# Changing a minibinder against a Mesorhizobium toxin

The target is a toxin, or possibly one domain of it, from an unclassified Mesorhizobium.

Target sequence: MVLDKRAQDFVDEHSVPGNRFEDQWHGIEWLICRKPEKGLPRHPQEPSKFLLLVVTGYDLAGTKEVWVLYSYDDSDVVVHAVTFAPNKPETDE

Starting binder: NAFLMRAFRRSLYRVEKSAERKGREGDIDLILRIIKRVAIYLRLVGSGRMSFEEYERRVARLLQ

Modelled complex:
Amino acid sequence: MVLDKRAQDFVDEHSVPGNRFEDQWHGIEWLICRKPEKGLPRHPQEPSKFLLLVVTGYDLAGTKEVWVLYSYDDSDVVVHAVTFAPNKPETDE
Amino acid sequence: NAFLMRAFRRSLYRVEKSAERKGREGDIDLILRIIKRVAIYLRLVGSGRMSFEEYERRVARLLQ
């Protein structure tokens, strides 16, 4: 798995010691590497260049919903961006 | 909700095709910004604050 600089910067910014994001990110890496075809929009007739993995957060664990925009082929997974999901119905954050 | 998830998947596909048609498929920030707005609209549909018909109009407008 290869992270674009934008994605790496986001992961570095939010991966502080004891931060729950770091644990969440390790799970995301494992999932993408094992099942990269499960990203949205999973189009069976035409390959999408971009796939979105949505990783739900848990309020009790204090983790936010994370979005990972990526591409993959037979050899590699390339992560283009990592971001938090928009969390307000009235405004985009 | 399977209906809202299906709608989200369909709109994500349309975002990719719109960007490809406009030669903007490399503009990751634009693509993410549009996807985030689609998600916001869909949450409004799920909470009953927006009709699905209005959602479709707003998504179409984002992709023009």

The site spans target strands carrying L52, W67 and L69, flanked by loops around F50 and P86. The 64-residue binder meets it with its first two helices. All structures are computed, and every statement about binding rests on a prediction of the interface, not a measurement.

Each design changes the template, the best binder so far, which is initially the starting sequence.

## Design 1: I28L, I40K

Problem: What do I28L and I40K, both in helix 2, do?

Solution: The design scores below the template. Binder I28 lies against target R6, F50, L69 and H80, and I40 against target P86 and P89. Lysine may suit those proline rings poorly, but the new complex is too uncertain to tell.

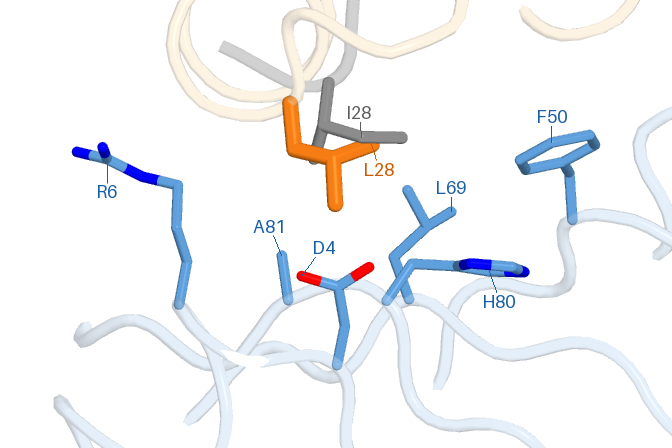
I28L near target R6, F50, L69 and H80, with the old side chain gray, the new one orange and target residues blue. Dashes in these pictures mark polar contacts in a single prediction; the text goes by what most predictions agree on, which may be fewer bonds.

## Design 2: F8W, K17R, I40N

Problem: How does the binder fare with F8W and K17R in helix 1, plus I40N?

Solution: The modelled interaction gets weaker, with no reliable placement. Binder F8 touches target L40 and L52, while K17 has no steady partner. Tryptophan adds bulk, and asparagine puts a polar group by the target's prolines; either could matter.

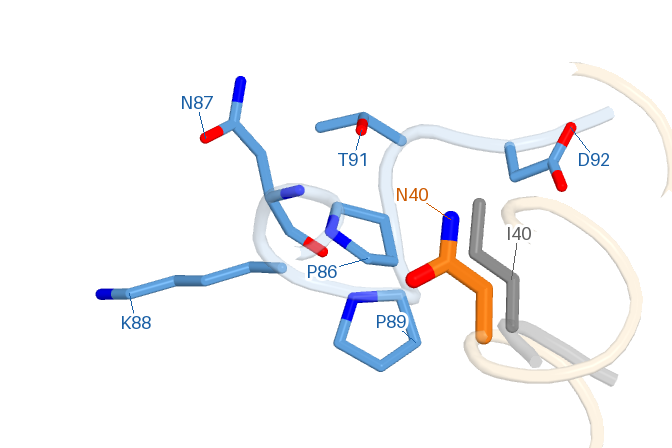
I40N with target P86 and P89.

## Design 3: Y13N, K36Y

Problem: One tyrosine leaves and another arrives: what follows from Y13N and K36Y?

Solution: Predicted binding is weaker. Binder Y13 rests on target H43, and K36 runs along target W67 and P86 while hydrogen-bonding to T83. Both changes alter size and flexibility, but the new contacts cannot be read with confidence.

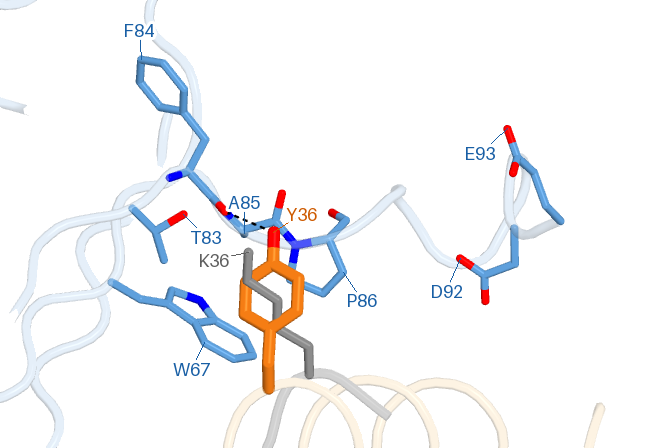
K36Y with target W67, T83 and P86.

## Design 4: I28Q, R43K

Problem: What happens when helix 2 takes I28Q and R43K?

Solution: This design also scores below the template, its position unresolved. Glutamine brings polarity near target F50 and L69. Lysine keeps the charge of binder R43, but might not reproduce its salt bridge to target E65 or its hydrogen bond to the P86 backbone.

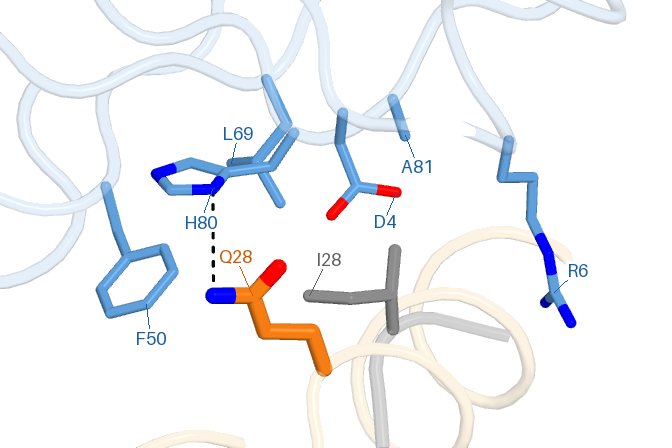
I28Q with target R6, F50, L69 and H80.

## Design 5: I28P, R49K

Problem: What is the effect of I28P together with the loop change R49K?

Solution: The binder is predicted to bind more weakly and has no dependable pose. Binder R49 only grazes target E90, so suspicion falls on proline, which could disturb helix 2 and the contacts of I28.

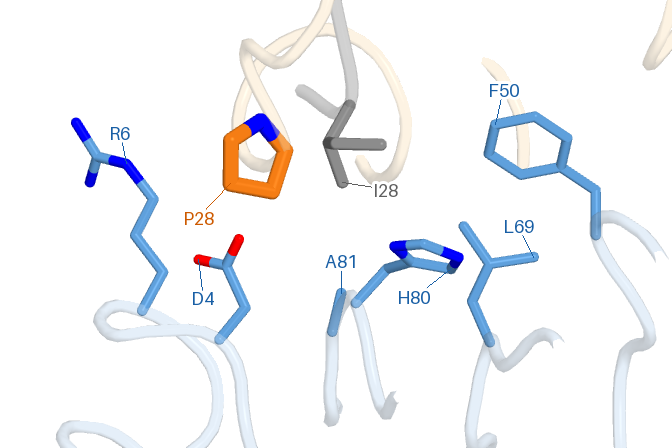
I28P with target R6, F50, L69 and H80.

## Design 6: K17R, I31A, A39M

Problem: With K17R, I31A and A39M, one helix 2 residue shrinks and another grows. What results?

Solution: The modelled interaction weakens, and the arrangement becomes uncertain. Binder I31 covers target F50, and A39 sits against target W67. Alanine could leave a gap at the first spot, and methionine could crowd the second.

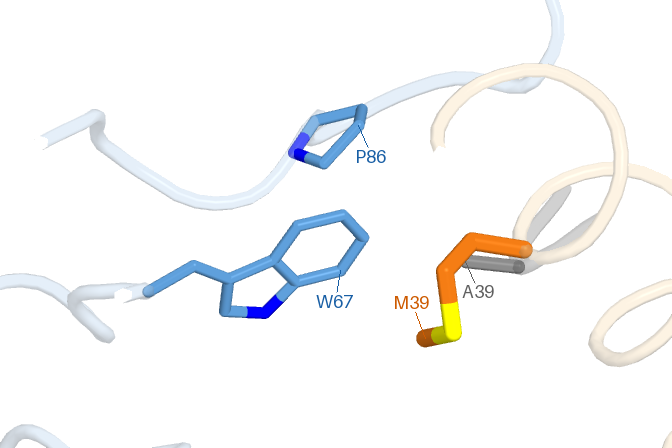
A39M with target W67 and P86.

## Design 7: F8M, E25Q, A39S

Problem: How do F8M, the loop change E25Q, and A39S compare with the template?

Solution: They score below it, without a trustworthy complex. Binder E25 merely brushes target F50. Losing the ring beside target L40 and L52, or adding a hydroxyl beside W67, seems likelier to matter.

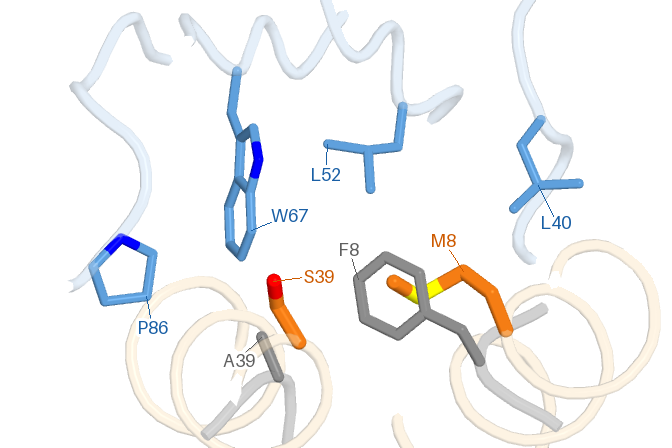
F8M and A39S with target L40, L52, W67 and P86.

## Design 8: E16F, L30E, R43D

Problem: What comes of E16F in helix 1, with L30E and R43D in helix 2?

Solution: The modelled interaction gets far stronger. Binder E16 hydrogen-bonds to target S48 and the K49 backbone; F16 instead nestles among target P41, S48, F50, L51 and L69. Binder Y13 gains a hydrogen bond to the target E46 backbone, and both Y13 and K17 now touch target S48.

Position 30 has no steady contact either way. Binder D43 gives up arginine's bonds to target E65 and P86 and touches P89. Burying a ring in a largely nonpolar pocket is the likeliest source of the gain, though no design isolates it. All three changes enter the template.

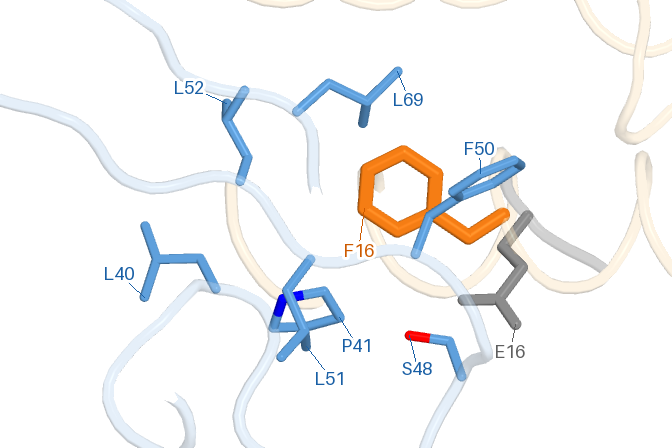
E16F with target P41, S48, F50, L51 and L69.

## Design 9: D43S, S47K

Problem: What do D43S and S47K do toward the end of helix 2?

Solution: The design is predicted to bind more tightly. Position 43 shifts from target P89 to K88. Where binder S47 has no steady partner, K47 forms a salt bridge with target E90 and a hydrogen bond to the P89 backbone. Binder I40, L44 and K17 also pick up target P89, T91 and E46, respectively.

Removing a negative charge and adding a positive one plausibly suits the target's acidic tail. Both changes join the template.

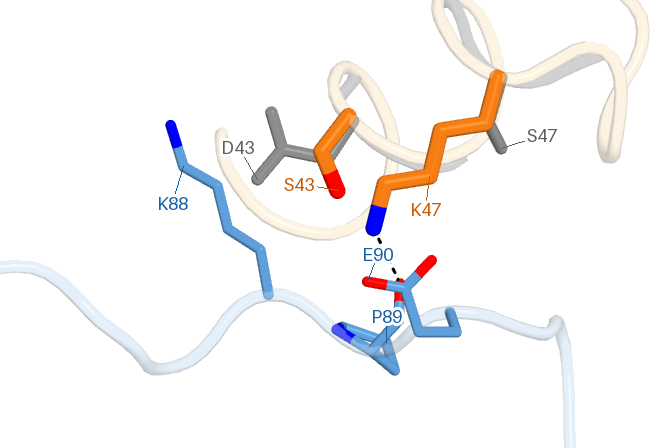
D43S and S47K with target K88, P89 and E90.

## Design 10: F8I, L12I, I28Q

Problem: How does this template respond to F8I, L12I and I28Q?

Solution: It scores far lower, and the binder can no longer be placed reliably. Binder F8 and L12 together cover target L40, P41, L52 and W67. Isoleucine branches nearer the backbone and may fit differently, while Q28 again brings polarity near target F50.

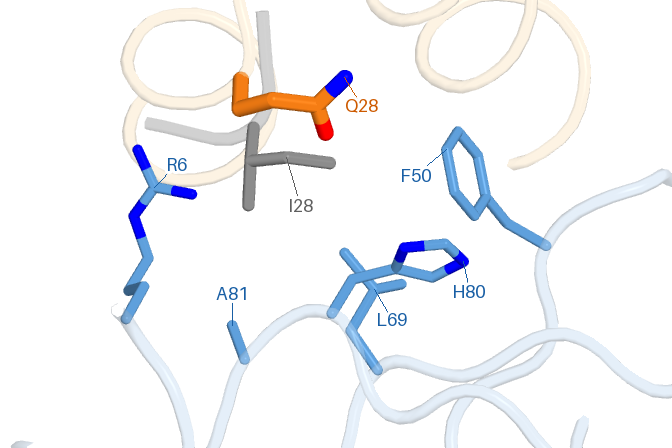
I28Q, laid onto the earlier design's pose, with target R6, F50, L69 and H80.

## Design 11: Y13N, K36E, R49Y

Problem: Where do Y13N, the charge reversal K36E, and R49Y leave the binder?

Solution: It is predicted to bind much more weakly, in an uncertain position. Asparagine is probably too short to span target P41, H43, E46 and S48 as Y13 does. Glutamate may not replace lysine's hydrogen bond to target T83. Binder R49 has little contact to lose.

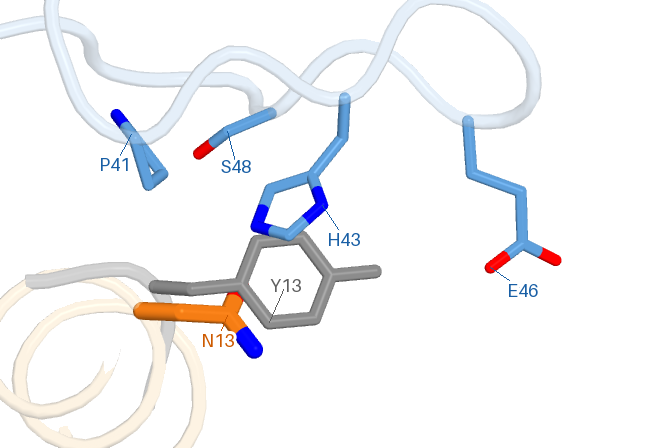
Y13N with target P41, H43, E46 and S48.

## Design 12: E25N, L44I

Problem: What follows from the loop change E25N and the isomer swap L44I?

Solution: The modelled interaction gets weaker. Binder N25 keeps target F50 and adds K49, but I44 keeps only D92 and loses T91. The salt bridge from binder R58, in helix 3, to target D92 also disappears, suggesting a looser hold on the tail.

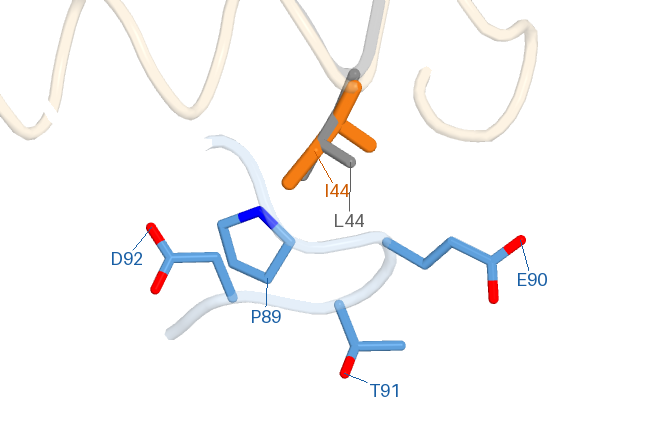
L44I with target T91 and D92.

## Design 13: I35F, L44M, R58Q

Problem: What happens with I35F and L44M in helix 2 and R58Q in helix 3?

Solution: The design scores far below the template. Binder F35 touches target L52 and W67, as I35 does, but M44 and Q58 let go of the tail. Binder F8 and L12 lose target L40, and Y13 loses its hydrogen bond. The larger ring may be displacing helix 1.

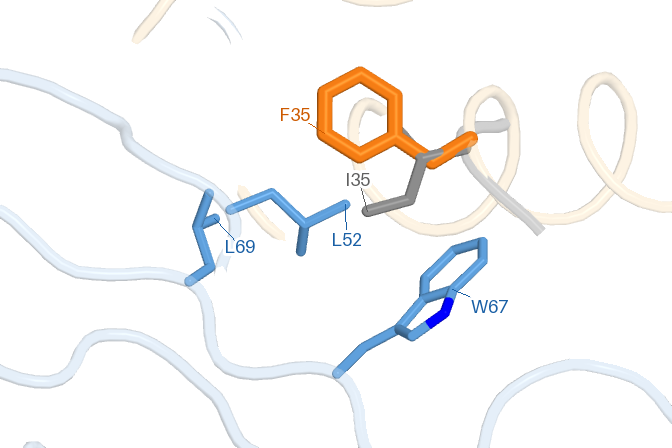
I35F with target L52, W67 and L69.

## Design 14: I31T, A39V, K47R

Problem: How does helix 2 take I31T, A39V and K47R?

Solution: Predicted binding weakens. Binder T31 leaves target F50 and only grazes L69, and R47 loses lysine's bonds to the tail. V39 adds target P86 to W67, yet binder F8 loses target L52 and W67, and L32 loses A81. Valine's bulk may nudge the helices away.

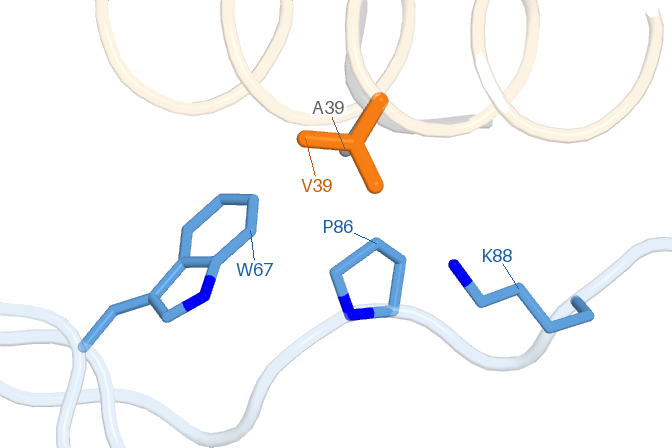
A39V with target W67, P86 and K88.

## Design 15: E20D, K47R

Problem: E20D and K47R both preserve charge. What is their effect?

Solution: The design scores below the template. Binder D20 keeps glutamate's hydrogen bond to the target K49 backbone. R47 still bonds to the target P89 backbone but touches E90 without a salt bridge. Helix 1 gains contact with target F50 and L52 while losing some with E46 and S48. Charge alone seems insufficient.

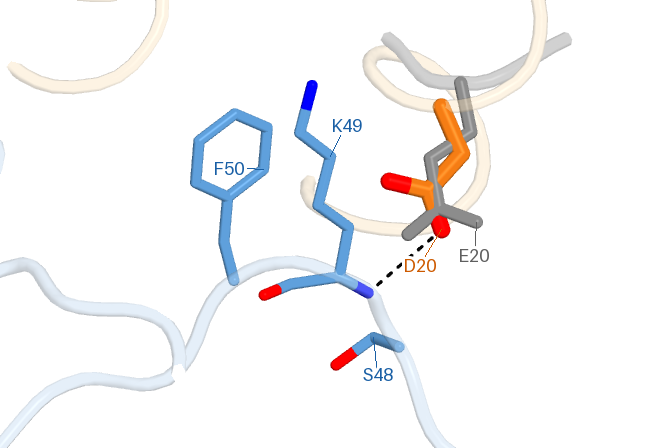
E20D with target S48, K49 and F50.

## Design 16: E20N, I40L

Problem: What do E20N in helix 1 and I40L in helix 2 bring?

Solution: The modelled interaction becomes much weaker. Binder L40 retains target P86 and P89, but N20 loses target K49, which binder E25 now touches. Binder Y13 and K17 lose contacts with target E46. Since aspartate keeps the K49 hydrogen bond and asparagine does not, an acid at position 20 may help anchor this loop.

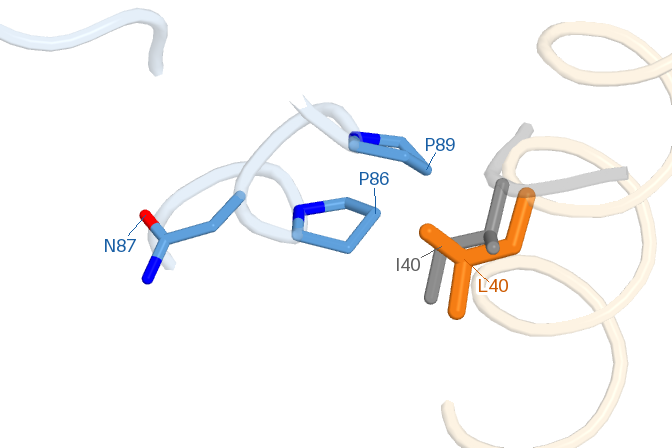
I40L with target P86, N87 and P89.

## What this target wants

The best binder is design 9, which carries E16F, L30E, R43S and S47K and scores far above the start, with a confidently predicted interface.

Final binder: NAFLMRAFRRSLYRVFKSAERKGREGDIDEILRIIKRVAIYLSLVGKGRMSFEEYERRVARLLQ

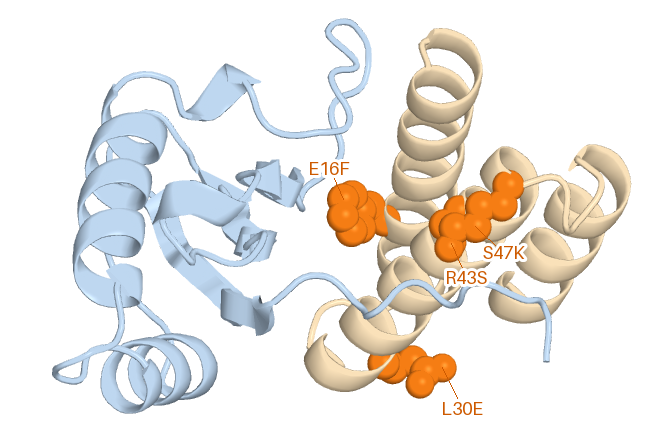
The final complex, with the target pale blue, the binder pale orange and side chains that differ from the start as orange spheres.

Changes always come in groups, so preferences at single positions are inferences. The predictions favor a nonpolar centre: binder F16 in the pocket by target F50 and L69, F8 and L12 over target L40 and L52, and I28, I31, L32, I35 and a small A39 along target F50 and the strands.

At the edges, they favor binder Y13, K17 and an acidic residue 20 against the target's P41–K49 loop, D29 opposite target R6, and K36 by target T83. Binder I40, S43, L44, K47 and R58 hold the target's tail, with salt bridges to E90 and D92.

The predictions argue against polar residues in the centre, proline at binder position 28, and extra bulk at 35 or 39. Even lookalike swaps deserve caution: designs containing L44I or K47R lose salt bridges to the tail and score lower.